Scientist: The target is a DUF192 domain-containing protein from Methylomonas.

Target sequence: MTLSETRILLLLMWLTTFSCRLEAASQDSGFNTLINLPDQHLALWVSVAADRDSRERGLMHRRELGRREGMLFVYPSARRISIWMKNTLLPLDVLFLDDSGRVVAILDNLPPCRRDPCRVYQMARATKYMLEVNAGFAADNGISIGQALALPEVPYAEE

Starting binder: MKKIKNLDEAFEYFEENDPELFEDFEVVAIEQVELPDGSYQYILYFRDKKRKRYYDEYGKLLKE

In silico complex, binder last:
Amino acid sequence: MTLSETRILLLLMWLTTFSCRLEAASQDSGFNTLINLPDQHLALWVSVAADRDSRERGLMHRRELGRREGMLFVYPSARRISIWMKNTLLPLDVLFLDDSGRVVAILDNLPPCRRDPCRVYQMARATKYMLEVNAGFAADNGISIGQALALPEVPYAEE
Amino acid sequence: MKKIKNLDEAFEYFEENDPELFEDFEVVAIEQVELPDGSYQYILYFRDKKRKRYYDEYGKLLKE
Repeated sequence: MTLSETRILLLLMWLTTFSCRLEAASQDSGFNTLINLPDQHLALWVSVAADRDSRERGLMHRRELGRREGMLFVYPSARRISIWMKNTLLPLDVLFLDDSGRVVAILDNLPPCRRDPCRVYQMARATKYMLEVNAGFAADNGISIGQALALPEVPYAEE
Repeated sequence: MKKIKNLDEAFEYFEENDPELFEDFEVVAIEQVELPDGSYQYILYFRDKKRKRYYDEYGKLLKE
């Protein structure tokens, strides 16, 4: 390897690490998909969890979640969604949405779980969409069952 | 008496034994809680958010 090739490789490594750092800093918020709540005249910025690994990870280990931030879980087909708060450090509200983005059920103020065993919750109504936000969000903003949220373009979801 | 081992069985049990709970989406969720002795409790969440029902792992009502 010539000195010229070594300098090119080091420059490329620097550029890739710099690019990764910029992308990582942008992705540290990770909440860059918009959901409008027209009835409340507000917008949520969500991370979309559409594969098994991202859904299983969810909001685990996060120490902060912005007041207008959340996570939209997307499944490939409607099911009685099961959730738990394992390794989730923040209390959350959970909204379950039908195919048109209407709220069909709400679980308020699910407590954190830092140690096993963690409580497991399963919904009675089958849905494809679940939205996690800070605890208190639903009550503070008057979210009601039956209201519609403007779902984003639905990504291809995996089992 | 048969133990209710998981949430799928809990829905089956309560749908069979108290189907009115699932009319008009009265029950919105069931929670499974593992107690220190390794047994389970099941908590039914209702649409009005003011009620919960607590059952043991055999489906016996403990409190409302």

All structures and binding effects here are computed, and would take experiments to confirm. What does E31D do in the first round?

Colleague: It scores far below the starting design, which remains our template. E31, on the binder's first strand, forms a salt bridge with the target's R119 and rests against its Y121. With aspartate, the binder has no reliable placement. The charge is the same, so the shorter reach is probably to blame.

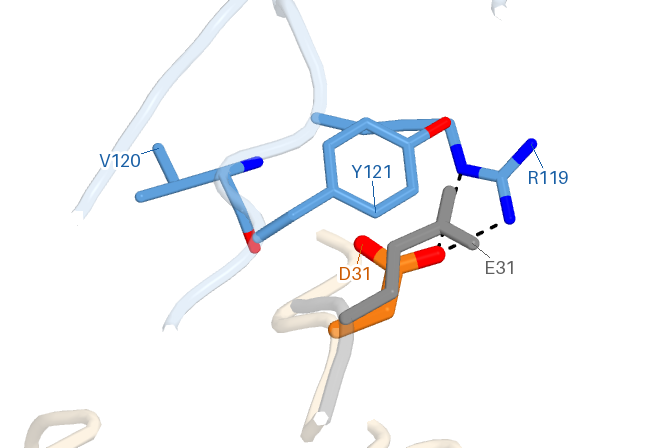
E31D, with the old side chain in gray, the new one in orange, and target residues R119, V120 and Y121 in blue. Dashes in these pictures mark polar contacts in a single prediction; the discussion ignores those that don't recur across predictions.

Scientist: What about F11W?

Colleague: Predicted affinity is lower. On the binder's first helix, either ring touches the target's R80, Q122, M123 and A124, and tryptophan adds a hydrogen bond to Q122. But binder residues F25, V28 and A29 lose contacts, suggesting that the larger ring displaces the binder a little.

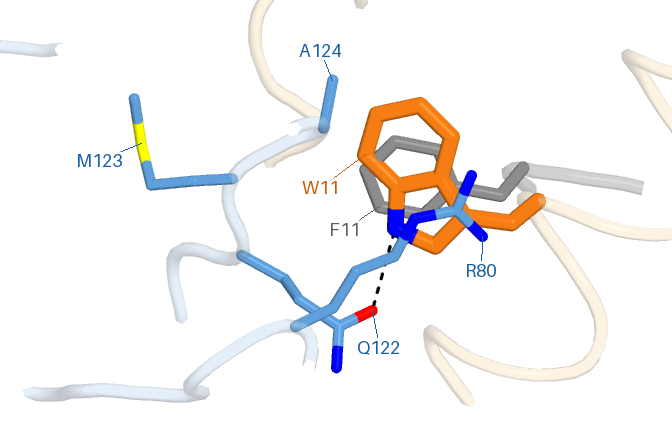
F11W beside target residues R80, Q122, M123 and A124.

Scientist: And E31K/Q32D together?

Colleague: The pair scores far below the template, and the binding mode becomes uncertain. Lysine would put a positive charge by the target's R119, while aspartate replaces a residue whose backbone bonds to the target's V120. Repulsion is plausible, but either mutation could contribute.

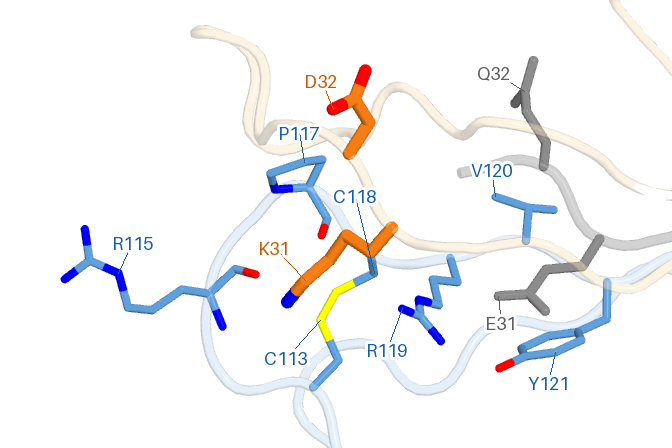
E31K/Q32D overlaid on the template's pose, near target residues R119, V120 and Y121.

Scientist: How does Q32G fare?

Colleague: It scores below the template. The backbone hydrogen bond to the target's V120 survives, but the binder's V28 and A29 lose touch with the target's A105 and L107. Flexible glycine may loosen the strand.

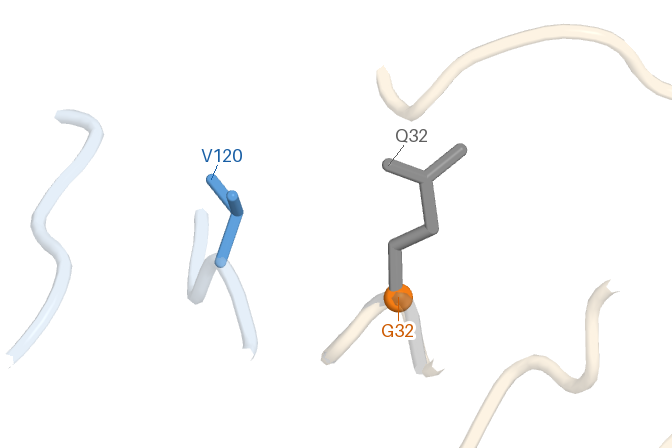
Q32G beside target residue V120.

Scientist: Next is L7E.

Colleague: Predicted affinity is much lower. L7, in the first helix, lies against the target's V120 and Q122, and with glutamate no dependable complex emerges. Covering a valine with a charged group is likely to be costly.

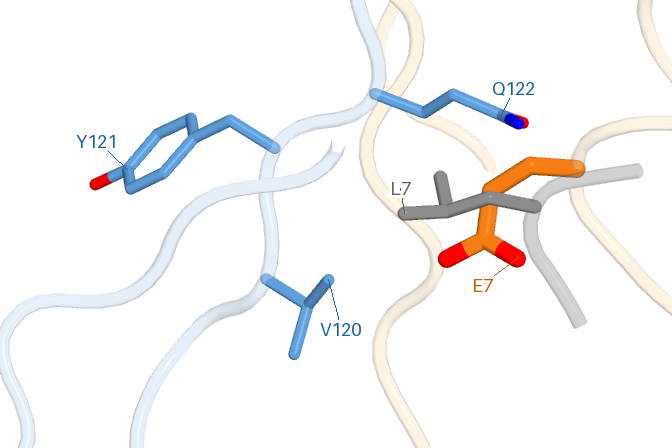
L7E with target residues V120, Y121 and Q122.

Scientist: What happens with E31Q/E34I?

Colleague: That scores far below the template, with no convincing fit. Glutamine cannot keep the salt bridge to the target's R119, and isoleucine replaces a first-strand glutamate that touches the target's P117. Their effects can't be separated here.

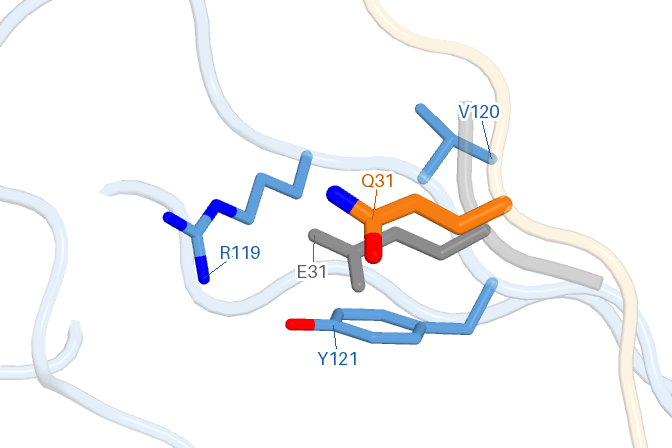
E31Q near target residues R119, V120 and Y121.

Scientist: And E34F?

Colleague: Much lower predicted affinity. Phenylalanine still meets the target's P117, but the binder's A29 and Y45 both come away from the target's L107. The bulky ring may shift the strand, though these contacts hardly explain so large a drop.

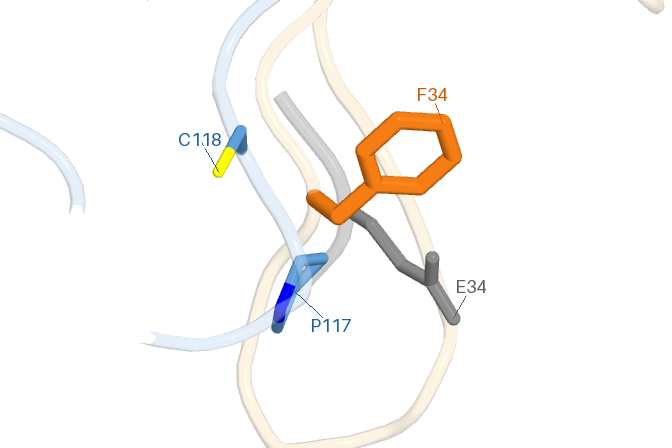
E34F beside target residues P117 and C118.

Scientist: Where does V28T/R47Q land?

Colleague: Far below the template, with the binder's position in doubt. V28, on the first strand, touches the target's A105 and pairs backbones with its A124, while loop residue R47 only grazes the target's I145. Threonine's hydroxyl may suit that nonpolar spot poorly, but R47Q could matter too.

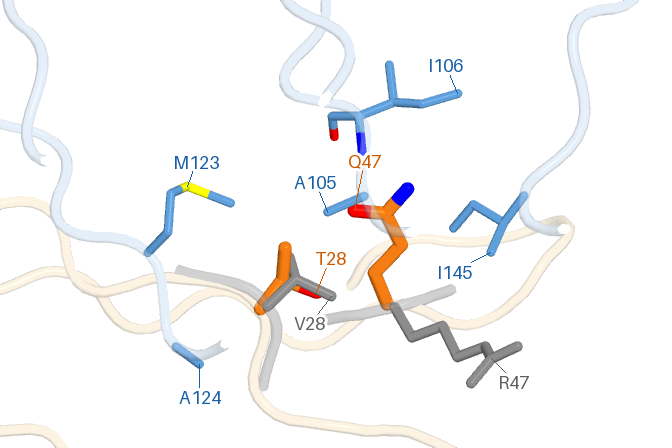
V28T/R47Q with target residues A105, A124 and I145.

Scientist: What does Q32K give?

Colleague: It scores far below the template, and no trustworthy arrangement is found. Q32 bonds to the target's V120 through its backbone, which lysine could also do, so the contacts leave this unexplained.

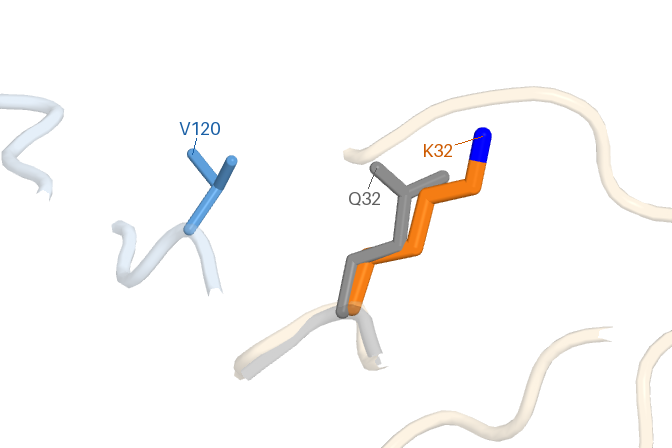
Q32K overlaid on the template's pose, beside target residue V120.

Scientist: How about Y45M?

Colleague: Predicted affinity is far lower. From the binder's second strand, Y45 leans on the target's L107 and Y121. Methionine leaves the docking unresolved, perhaps because a flexible chain cannot replace that broad, rigid ring.

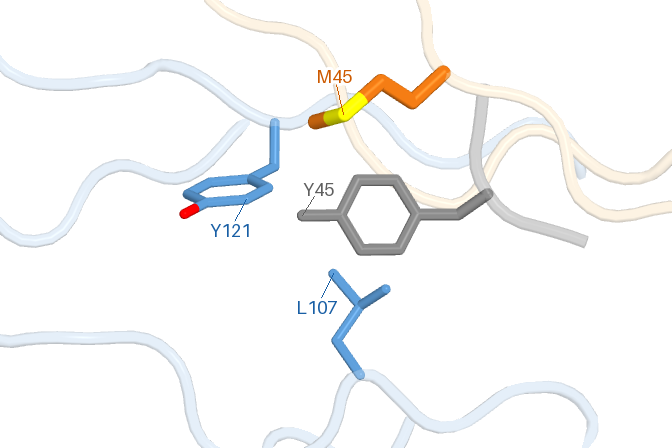
Y45M overlaid on the template's pose, with target residues L107 and Y121.

Scientist: And F25R/E34Q?

Colleague: This scores above the template and replaces it. In a binder loop, R25 touches the target's R125 as phenylalanine did, although like charges are now close together. Q34 keeps the contact with the target's P117, and the binder's V28 loses its contact with A105. None of that explains the gain or shows which mutation supplies it.

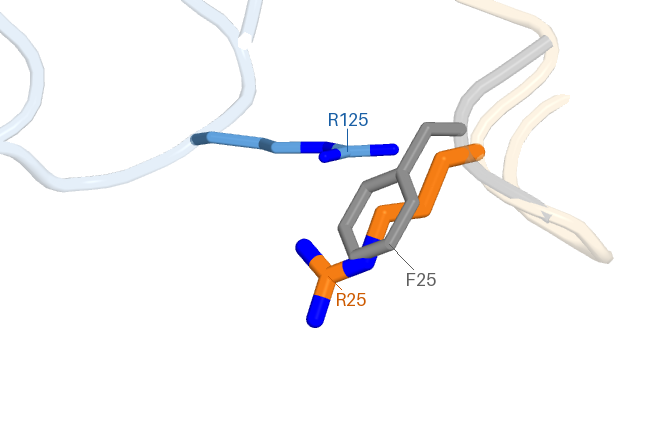
F25R beside target residue R125.

Scientist: On that template, what does I30V/K49L do?

Colleague: Predicted affinity is lower. Valine preserves the first strand's backbone bond to the target's Q122. At loop position 49, leucine trades a salt bridge with the target's D108 for contact with its I106. That may be a poor exchange, though valine's smaller size could also count.

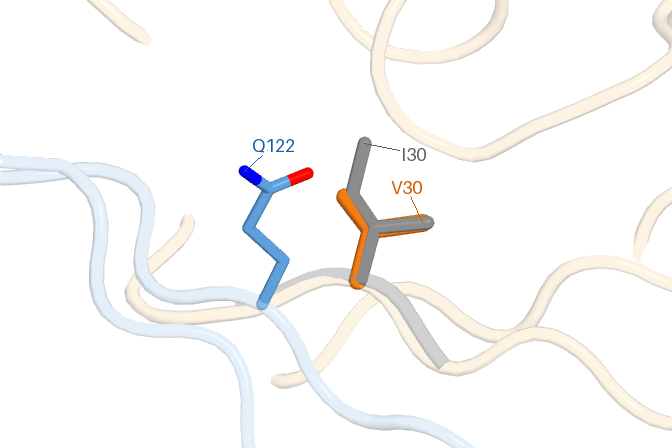
I30V beside target residue Q122.

Scientist: What about F11K/E31Q?

Colleague: The pair scores far below the template and has no well-defined binding mode. Lysine replaces the ring with a positive charge near the target's R80, and glutamine gives up the salt bridge to its R119. Either could be damaging.

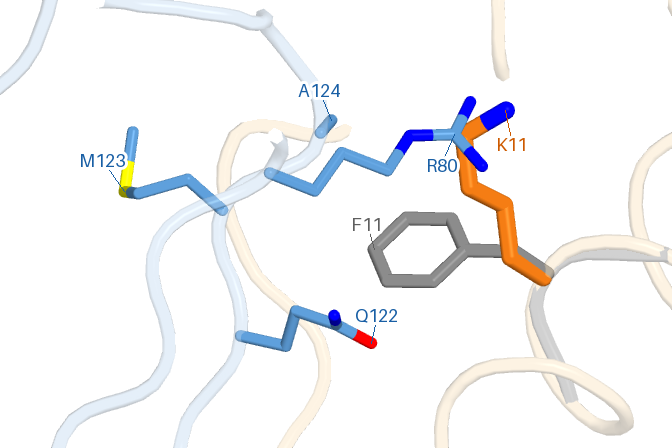
F11K overlaid on the template's pose, with target residues R80, Q122, M123 and A124.

Scientist: And R25F?

Colleague: Predicted affinity is higher, so this becomes the template. The restored phenylalanine lies against the target's R125, presumably relieving the repulsion, although the binder's A29 loses contact with L107. Only E34Q now differs from the start, so the earlier gain is attributable to it.

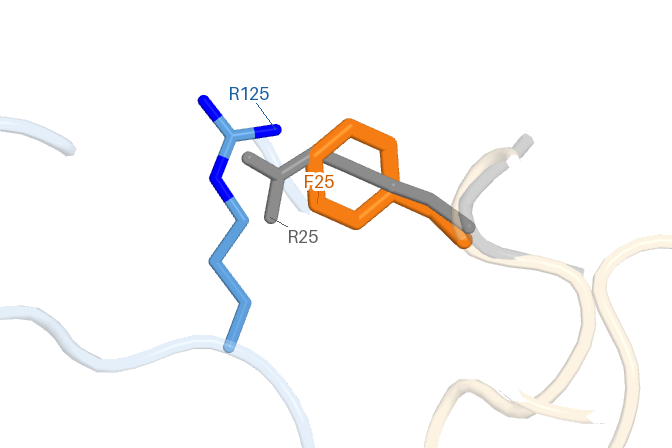
R25F beside target residue R125.

Scientist: How does D8N compare?

Colleague: It scores below the template. D8, in the first helix, hydrogen-bonds to the target's Q122, whereas asparagine only brushes it. The charged carboxylate is probably the better acceptor here.

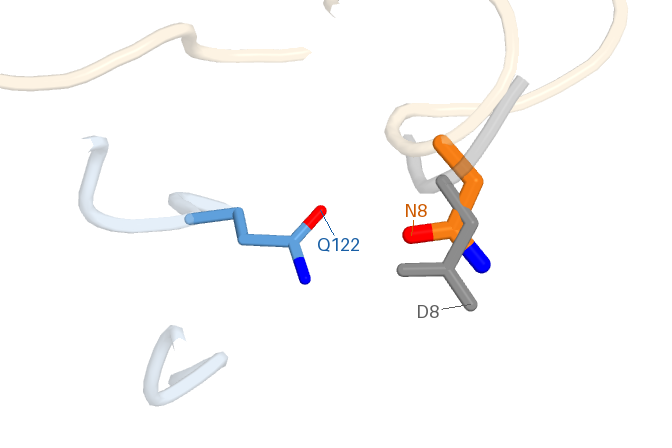
D8N beside target residue Q122.

Scientist: What comes of V28I?

Colleague: Predicted affinity is about the same, so the template stays. Both residues make the backbone bond to the target's A124, and the extra carbon brings no new contact.

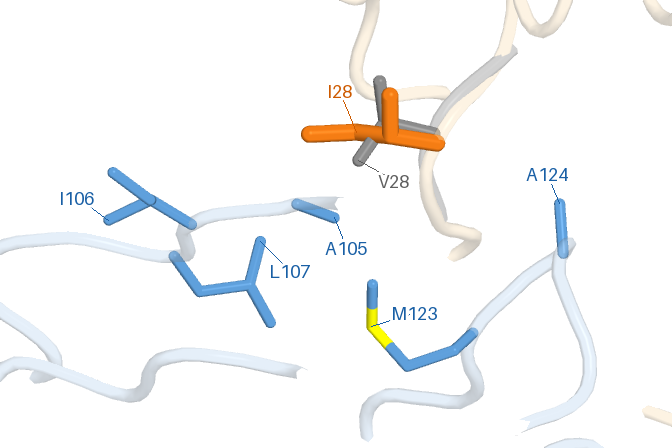
V28I among target residues A105, I106, L107, M123 and A124.

Scientist: And L7K/F25L?

Colleague: That scores far below the template, with no clear placement on the target. Lysine puts a charge where leucine covered the target's V120, Y121 and Q122, and position 25 loses its ring against the target's R125. L7E makes me suspect the lysine, but this round doesn't isolate it.

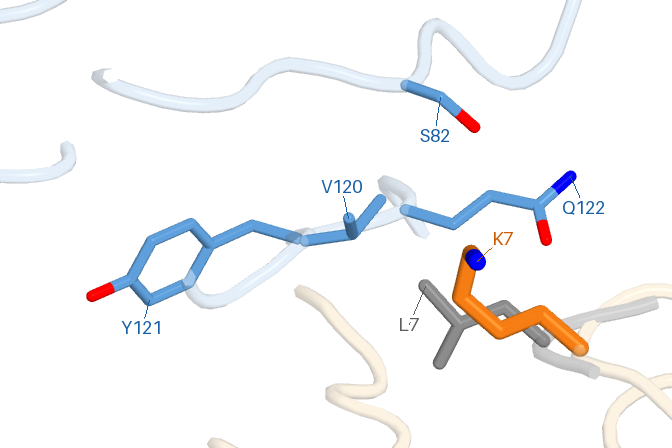
L7K with target residues S82, V120, Y121 and Q122.

Scientist: What does E31W do?

Colleague: Predicted affinity is far lower, and the complex cannot be modelled with confidence. Tryptophan offers bulk near the target's Y121 but no charge for its R119. Every replacement here fits a need for both glutamate's charge and its length.

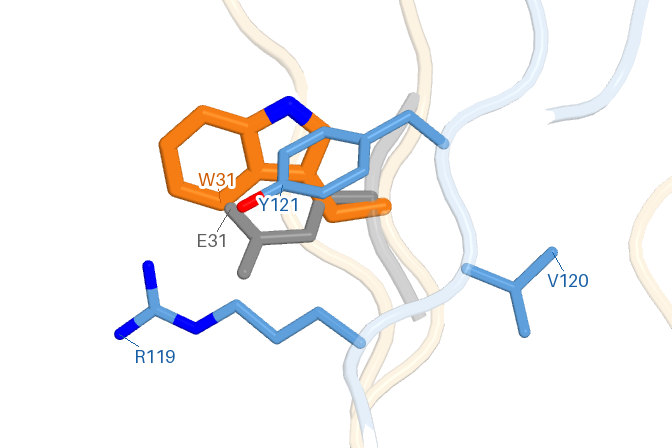
E31W with target residues R119, V120 and Y121.

Scientist: And V28M/K49N?

Colleague: It scores level with the template and isn't kept. Methionine holds the backbone bond to the target's A124 and reaches its A105 and I106. Asparagine replaces the salt bridge with hydrogen bonds to the target's D108 and I106 backbone. The binder's F25 and Y45 gain contacts while its D8 loses the bond to Q122, so gains and losses may cancel.

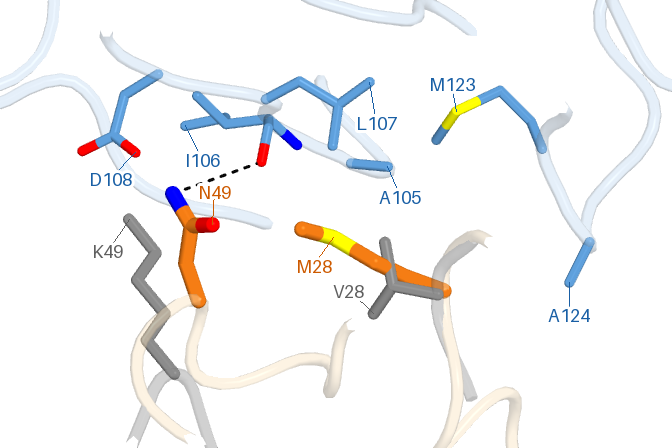
V28M/K49N with target residues A105, I106, D108 and A124.

Scientist: Which design comes out best overall?

Colleague: The starting binder with E34Q alone. It scores above the start, and its interface is predicted with confidence.

Final sequence: MKKIKNLDEAFEYFEENDPELFEDFEVVAIEQVQLPDGSYQYILYFRDKKRKRYYDEYGKLLKE

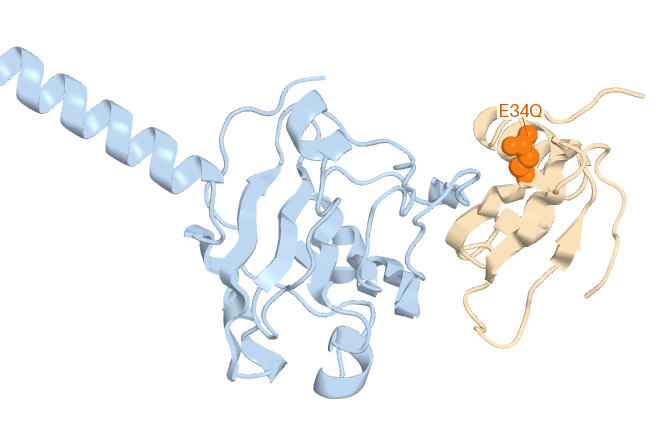
The final complex, with the target in pale blue, the binder in pale orange and the changed side chain, Q34, as orange spheres.

Scientist: So what does this target want from a binder?

Colleague: The predictions favor strand pairing, with the backbones of binder residues 28, 30 and 32 bonded to the target's A124, Q122 and V120. Around that, they favor glutamate at 31 for the target's R119, leucine at 7 over its V120, phenylalanine at 11 against its R80 and A124, and aspartate at 8 for its Q122.

They also prefer tyrosine to methionine at binder position 45, phenylalanine to arginine at 25, and glutamine at 34, beside the target's P117. Position 28 appears to accept several nonpolar side chains, and 49 may need a polar partner for the target's D108, though that evidence comes from paired mutations.

The changes they disfavor are replacing E31, putting a charge at 7, enlarging the ring at 11, placing phenylalanine at 34, and using glycine or lysine at 32.